Designing a minibinder against a DUF4258 domain

A phenylalanine on a strand, among histidines and acidic residues, was the most distinctive feature of this site on a DUF4258 domain-containing protein from Micrococcales. The starting binder was a helical protein of 77 residues. All structures and binding effects described here were computed, not measured, and may be mistaken.

Target sequence: MPIEWTTSAGKHKVPREDVLYAIANATGSEELQGHPGETTTVYVGHPHGQTDRYIEVIVAVRPPATLTIFHAMPLTDLYRHLI

Starting binder: EPSPFEIFKEQLRRQLEENGLSTFSAEDLADVLEDFREYFASSSDDDEDEADIVARLLANFFQILRIFFRFRARRRA

Modelled complex:
Amino acid sequence: MPIEWTTSAGKHKVPREDVLYAIANATGSEELQGHPGETTTVYVGHPHGQTDRYIEVIVAVRPPATLTIFHAMPLTDLYRHLI
Amino acid sequence: EPSPFEIFKEQLRRQLEENGLSTFSAEDLADVLEDFREYFASSSDDDEDEADIVARLLANFFQILRIFFRFRARRRA
Repeated sequence: MPIEWTTSAGKHKVPREDVLYAIANATGSEELQGHPGETTTVYVGHPHGQTDRYIEVIVAVRPPATLTIFHAMPLTDLYRHLI
Repeated sequence: EPSPFEIFKEQLRRQLEENGLSTFSAEDLADVLEDFREYFASSSDDDEDEADIVARLLANFFQILRIFFRFRARRRA
């Protein structure tokens, strides 16, 4: 399954492994409105074990198997409710 | 000649100020909106215009605005 990363996903310099960890171990998630035919979700989670820090990550999934990460940065007030 | 997206961002900024939510960063809102716009612009089919993209962004941020307004009373936890 291809994982695609937009340029904007890297602009806050969150390592890709931290992004993937937060998706896999999210404390909360919420479906957002995105492209027709895609499911767009924001995930909030820790970037790695043994930390109190959180990051937010927005992912678009296009069936059958394309996943695009287009936003990743330290947690903002917008999604703090997903802790 | 502001685009629909620029009008949307300005309206959100004004609404945060009017409701005393200036401690929530308008810069963070603009950053998330810009990432959405770049993704939609880079992967959008030609049959989606900017107004349709802004409408989708509004749906996303209505949830966020509702949460902010609801939590203005503070849960005091």

Every edit was made in the binder, and each variant was compared with the baseline, the best design up to that point.

1. F36M changed a residue in helix 2 whose contacts were unknown, because the starting design could not be placed reliably on the target. The change increased the binder's predicted affinity and became the baseline. M36 packed on target F70. A flexible, unbranched methionine probably fitted against that ring more easily than a rigid phenylalanine.

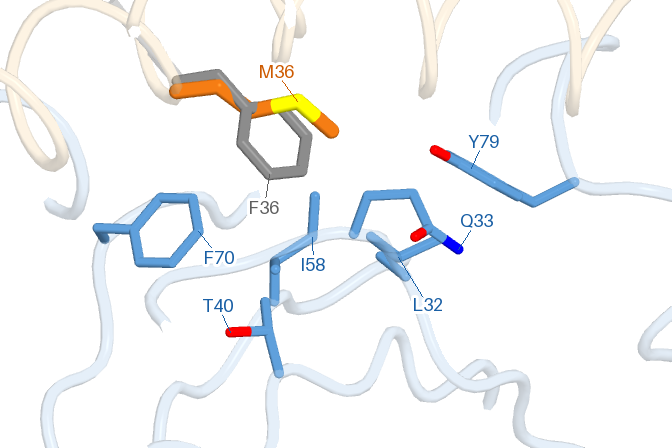
F36M near target L32, I58, F70 and Y79, with the old side chain gray, the new one orange and the target's residues blue. Throughout, dashed lines are the polar contacts of just the one model drawn; the text goes by what most predictions agree on, which may be fewer bonds.

2. R56I/I67V/F71N altered helix 3, where R56 lay against target Q33, G34 and H35, and both I67 and F71 met target H81. Together the edits strengthened predicted binding and were kept. I56 still covered target G34 and H35, V67 retained target H81, and N71 had no persistent partner. A compact hydrophobic residue may have suited that glycine-containing loop, but no edit could be credited alone.

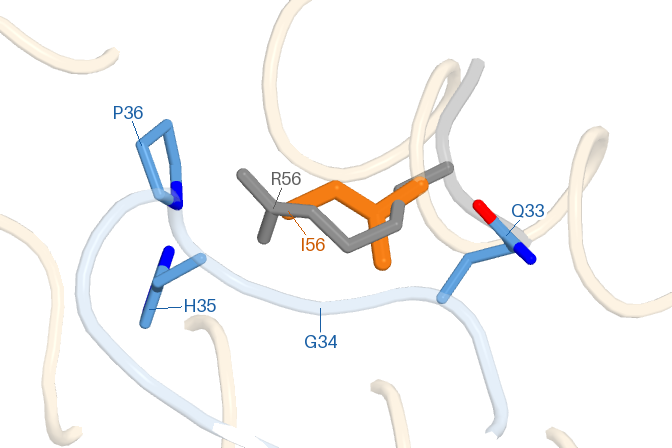
R56I beside target Q33, G34, H35 and P36.

3. F24Y/Y39V/S44T/N60Y touched several parts of the interface. F24 rested on target D77 and L78, while Y39 hydrogen-bonded to target E38 and packed on target A60, T68 and F70. S44 grazed target H35, and N60 hydrogen-bonded to the backbone of target Q33. Our model estimated that the edits greatly diminished binding, so the baseline stayed. No reliable pose remained. Valine lacks tyrosine's ring and hydroxyl, making Y39V a plausible cause, though N60Y also replaced a hydrogen-bonding residue.

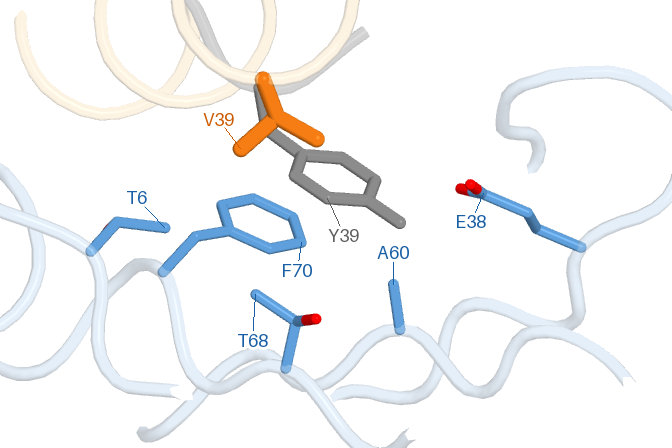
Y39V with target E38, A60, T68 and F70.

4. T23D/D35E/E38R lay in helix 2. T23 brushed target D77 and binder E38 brushed target S8. D35 formed a salt bridge with target K11, hydrogen-bonded to target H71 and packed against both H71 and S8 of the target. The variant showed much poorer predicted binding and was dropped. Its placement became uncertain. Glutamate preserved the charge at 35, so its extra length may have mattered, as may the new charges at 23 and 38.

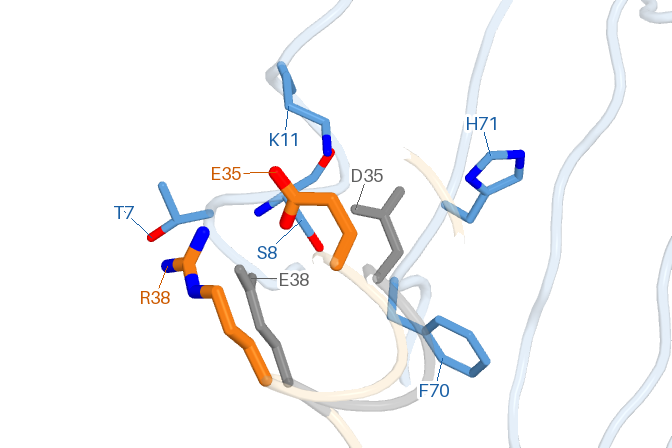
D35E and E38R laid onto the earlier design's pose, near target S8, K11 and H71.

5. L29A/S43T/R76A replaced a leucine just reaching target L78, a serine hydrogen-bonded to target H35 and through a backbone bond to target R62, and an arginine with no lasting target contact. Predicted binding improved, giving a new baseline. T43 kept the hydroxyl and the same bonds, and the other positions behaved as before, so the contacts did not explain the gain.

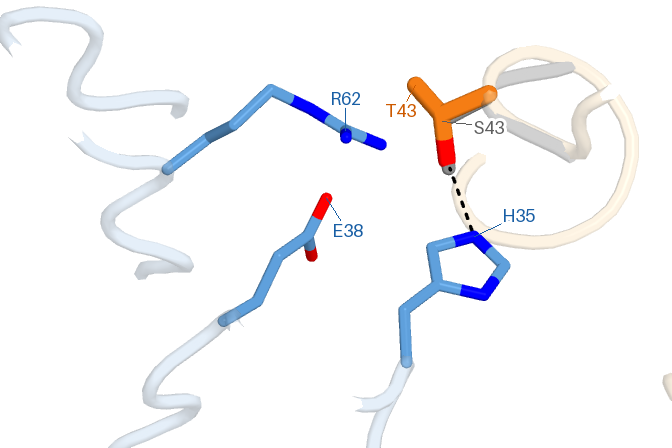
S43T among target H35, E38 and R62.

6. V32T/Y39P/N60L replaced the valine lying on target H71 and L78, the tyrosine spanning target E38, A60, T68 and F70, and the asparagine bonded to target Q33. Applied to the baseline, the edits strongly disfavored modelled binding and were discarded. The model no longer settled on a pose. Proline probably disturbed helix 2 as well as removing the ring, and leucine has no side-chain hydrogen bond to offer, but these effects could not be separated.

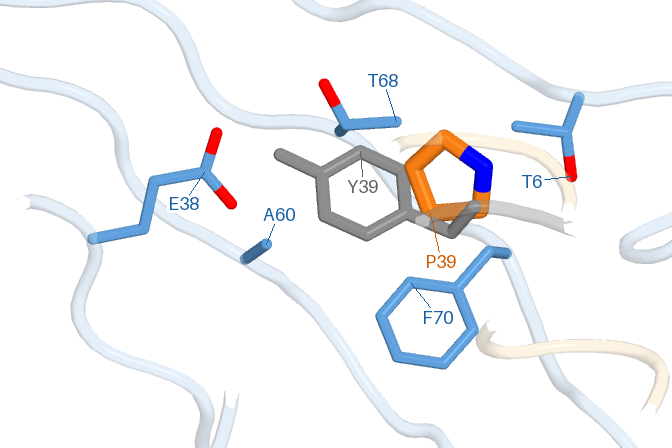
Y39P facing target E38, A60, T68 and F70.

7. D47G removed a loop side chain that had no regular partner on the target. Predicted affinity was essentially unaltered, and the baseline stood. G47 made no lasting contact either, suggesting that neither charge nor flexibility mattered much there.

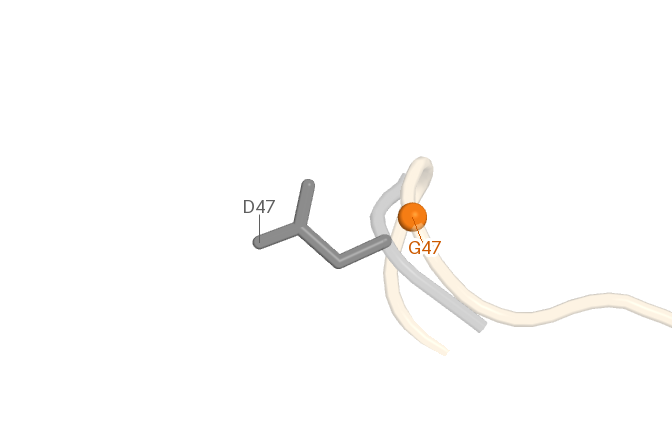
D47G, with no target residue close enough to be drawn.

8. F68L shrank a helix 3 residue that was not consistently touching the target. It left computed binding about as it was and was not adopted. L68 packed on target D77 and L78, and binder N71 gained a hydrogen bond to the backbone of target D77. Binder Q63 lost its bond to target Q33, which may have offset those gains.

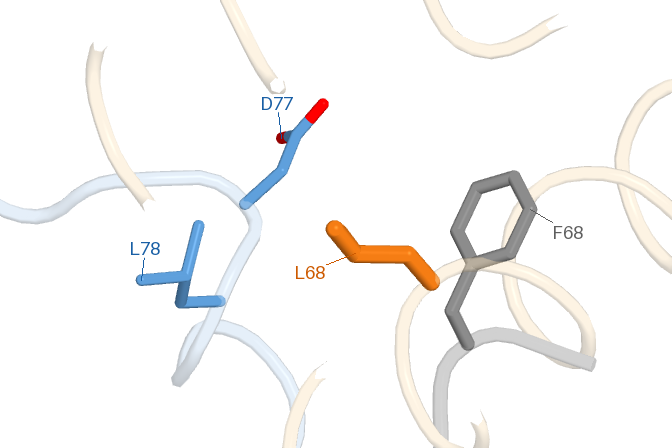
F68L next to target D77 and L78.

9. D45G replaced another loop aspartate without a persistent target contact. Our model estimated little change in binding, so D45 was retained. The glycine also found no partner, and this acidic stretch seemed to tolerate losing a single charge.

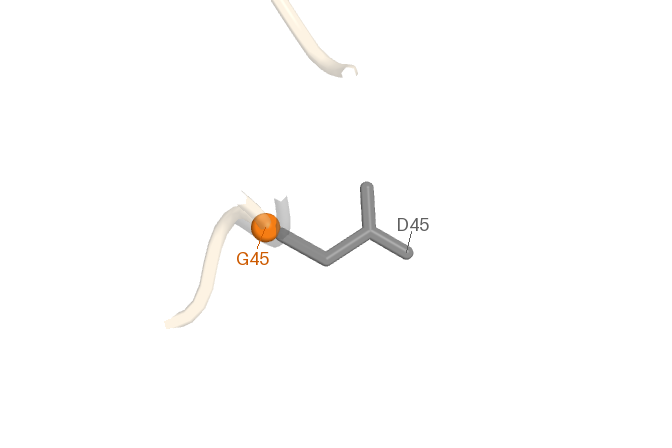
D45G, with no target residue near enough to show.

10. I56L/A59I/N60G changed the helix 3 face along a target loop: I56 covered target G34 and H35, while A59 and N60 met target Q33. The variant showed far poorer predicted binding and was set aside. It could not be positioned with confidence. Isoleucine may have crowded the space at 59, while glycine removed the side chain at 60 and probably loosened the helix.

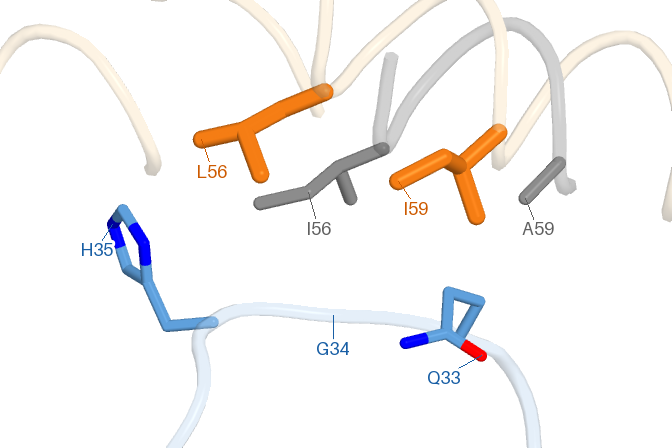
I56L and A59I along target Q33, G34 and H35.

11. A59F/N60K/I64V/V67R again replaced the residues against target Q33, along with I64, which skimmed target L78 and Y79, and V67, which packed on target H81. Predicted binding deteriorated sharply, and the baseline was kept. No dependable pose emerged. Bulk at 59 or a long cation beside the target histidine could have been responsible. Every variant replacing N60 had lost its pose, although each carried other edits.

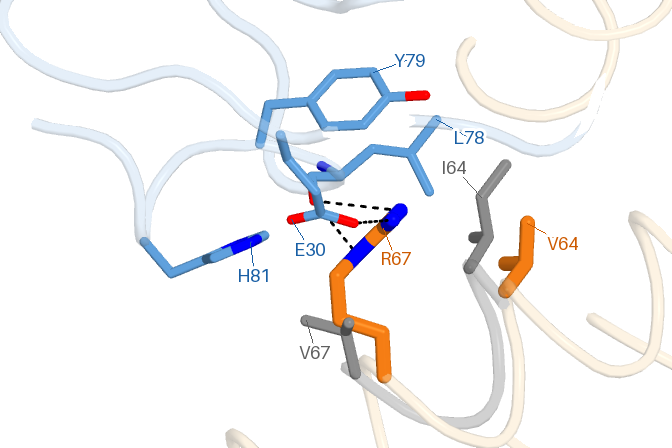
V67R and I64V near target E30, L78, Y79 and H81.

12. V32Q/E38K/R75F changed the valine on target H71 and L78, the glutamate at the edge of target S8, and an arginine lacking a steady partner. The set was roughly neutral for modelled binding and was not carried forward. Q32 packed on target I58, H71 and Y79 and hydrogen-bonded to that tyrosine, while K38 still grazed target S8 and F75 stayed unengaged. Binder M36 gained target L32, but binder D35 lost its packing on target H71. The changes may have cancelled.

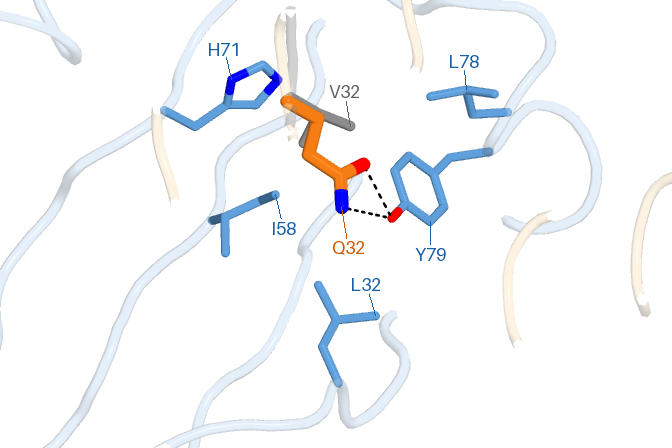
V32Q among target I58, H71, L78 and Y79.

13. M36L exchanged the methionine on target F70 for a branched residue of similar size. The change greatly decreased predicted affinity, and M36 stayed. L36 still packed on target F70 and binder V32 gained target Y79, but binder D28 lost target L78 and binder I56 lost target H35. Branching may have shifted how the helices sat. With both leucine and phenylalanine faring worse, shape seemed to matter beyond hydrophobicity.

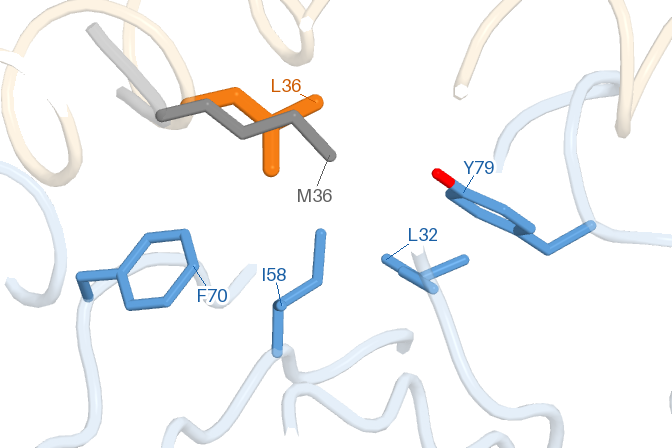
M36L with target L32, I58, F70 and Y79.

14. E38T shortened the helix 2 residue that lightly touched target S8. It weakened predicted binding and was not kept. T38 had no lasting target contact. Since lysine had been tolerated there alongside other edits, reach or helix preference probably mattered more than negative charge. Threonine is short and branches next to the backbone, which suits helices poorly.

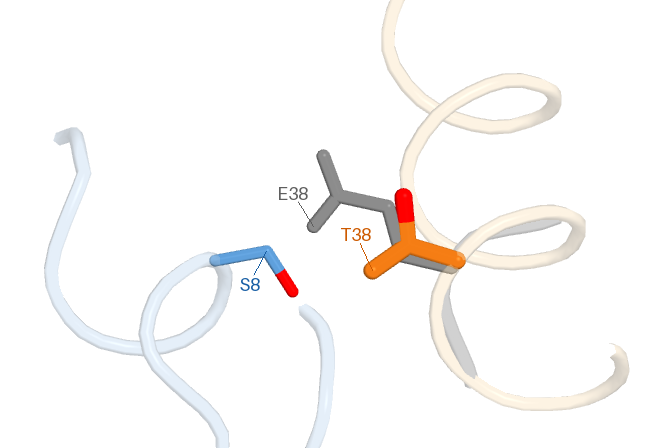
E38T near target S8.

15. D35T replaced only the aspartate that engaged target S8, K11 and H71. Our model estimated that binding was greatly diminished, so D35 remained. The complex lost its defined pose. This isolated edit showed the position's importance in the model, probably because a neutral threonine could not replace the carboxylate that paired with target K11 and bonded to target H71.

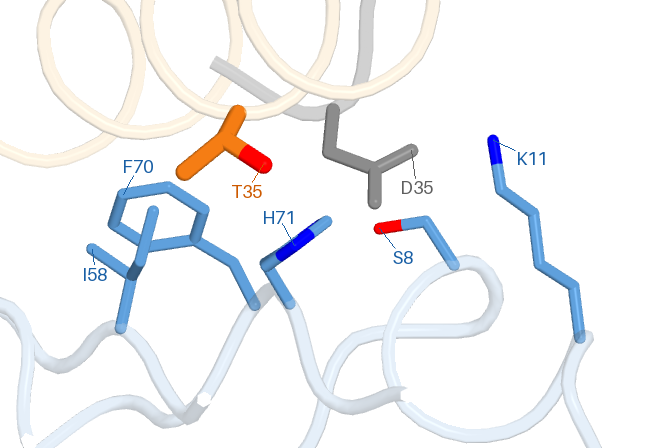
D35T laid onto the earlier design's pose, beside target S8, K11 and H71.

16. A29M/D35S/E38A altered that same aspartate, together with residues making light contact with target L78 and S8, respectively. The variant showed much poorer computed binding and was dropped. Again no pose was trustworthy. Losing the carboxylate at 35 was a likely explanation given D35T, though the other edits may have contributed.

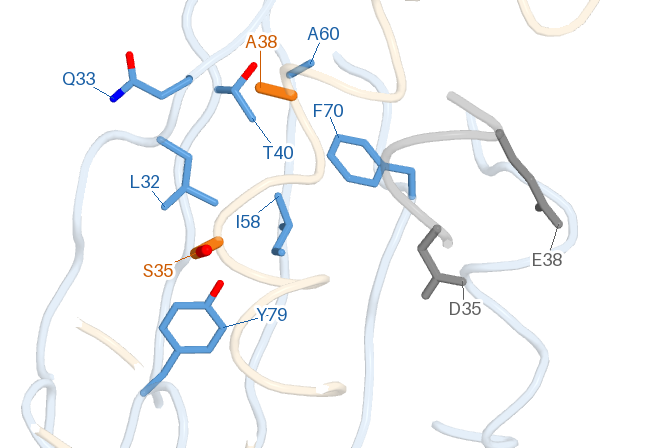
D35S and E38A laid onto the earlier design's pose, with target L32, I58, F70 and Y79.

17. A30M enlarged a helix 2 residue with no consistent target contact. Predicted binding improved, and the variant became the baseline. M30 had no steady partner either, but binder A29 now packed on target L78 in place of binder V32, and binder Q63 gained target L32. The effect was probably indirect, perhaps through packing between the binder's helices.

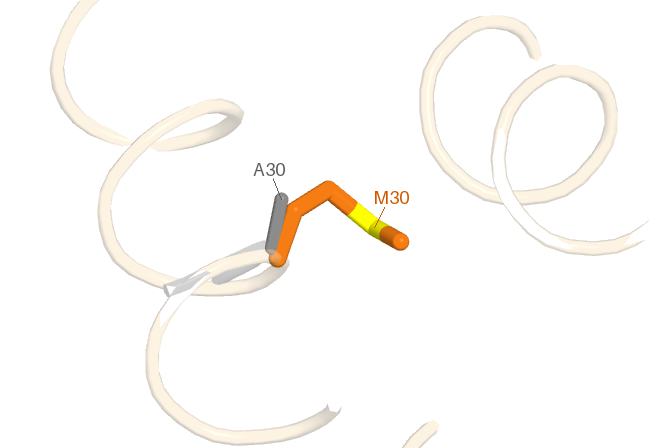
A30M, with no target residue within drawing distance.

18. E6D/S25D/S44A/Q63R spanned all three helices and a loop. E6 had no lasting target contact, S25 brushed target D77 and L78, and S44 brushed target H35. Q63 packed on target L32 and hydrogen-bonded to target E30, Q33 and the E31 backbone. Applied to the baseline, the edits favored predicted binding and were kept. R63 formed a salt bridge with target E30 and retained target L32, while D6 and A44 behaved like their predecessors. Packing also shifted, with binder V32 and I64 gaining target L78 as binder D28 lost it. The salt bridge may have outweighed placing D25 near the like-charged target D77, but it was never tested alone.

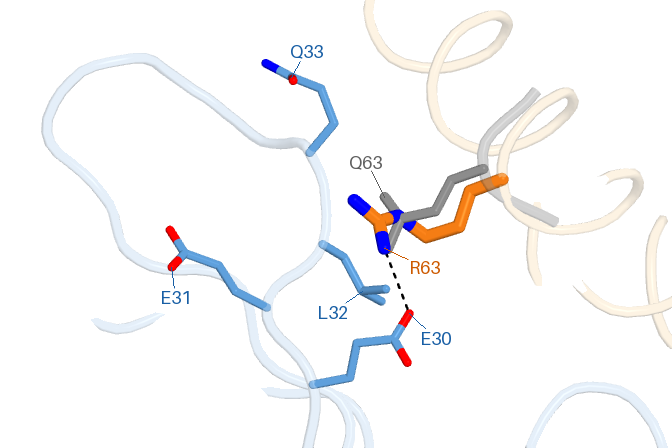
Q63R beside target E30, E31, L32 and Q33.

That last variant was the best overall, with a confidently modelled interface and far better predicted binding than the start. It carried E6D/S25D/L29A/A30M/F36M/S43T/S44A/R56I/Q63R/I67V/F71N/R76A.

Final binder: EPSPFDIFKEQLRRQLEENGLSTFDAEDAMDVLEDMREYFASTADDDEDEADIVAILLANFFRILRVFFRNRARRAA

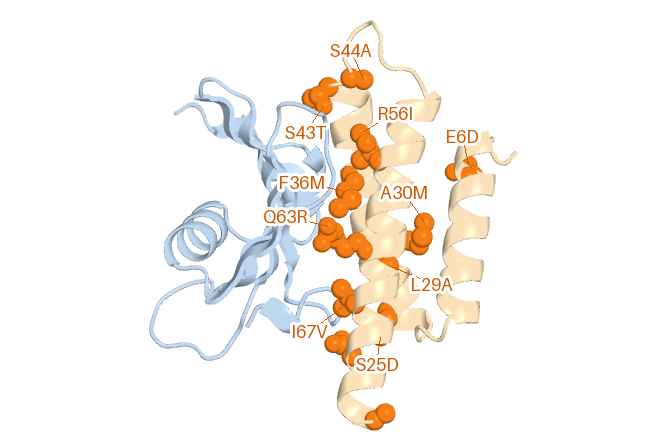
The whole final complex, with the target pale blue, the binder pale orange and side chains that differ from the start as orange spheres.

The predictions most clearly favored a flexible methionine at binder position 36 against target F70 and an aspartate at 35 for target K11 and H71. Single edits also supported methionine at 30 and glutamate over threonine at 38, where it finally hydrogen-bonded to target S8. Binder D31 added a salt bridge to target K11, though it was never varied.

Evidence from combined edits favored tyrosine at 39 over the target's strands, and a small hydroxyl residue at 43 for target H35. Along target Q33 to H35, it favored a compact hydrophobic residue at 56, alanine at 59 and asparagine at 60. Arginine at 63 complemented target E30, while hydrophobic binder residues 32, 64, 67 and 68 covered the area around target L78 and H81.

The predictions argued against leucine or phenylalanine at 36 and against losing the carboxylate at 35. Less directly, they discouraged removing the ring at 39, enlarging 59, replacing N60, or putting proline or glycine in the contact helices.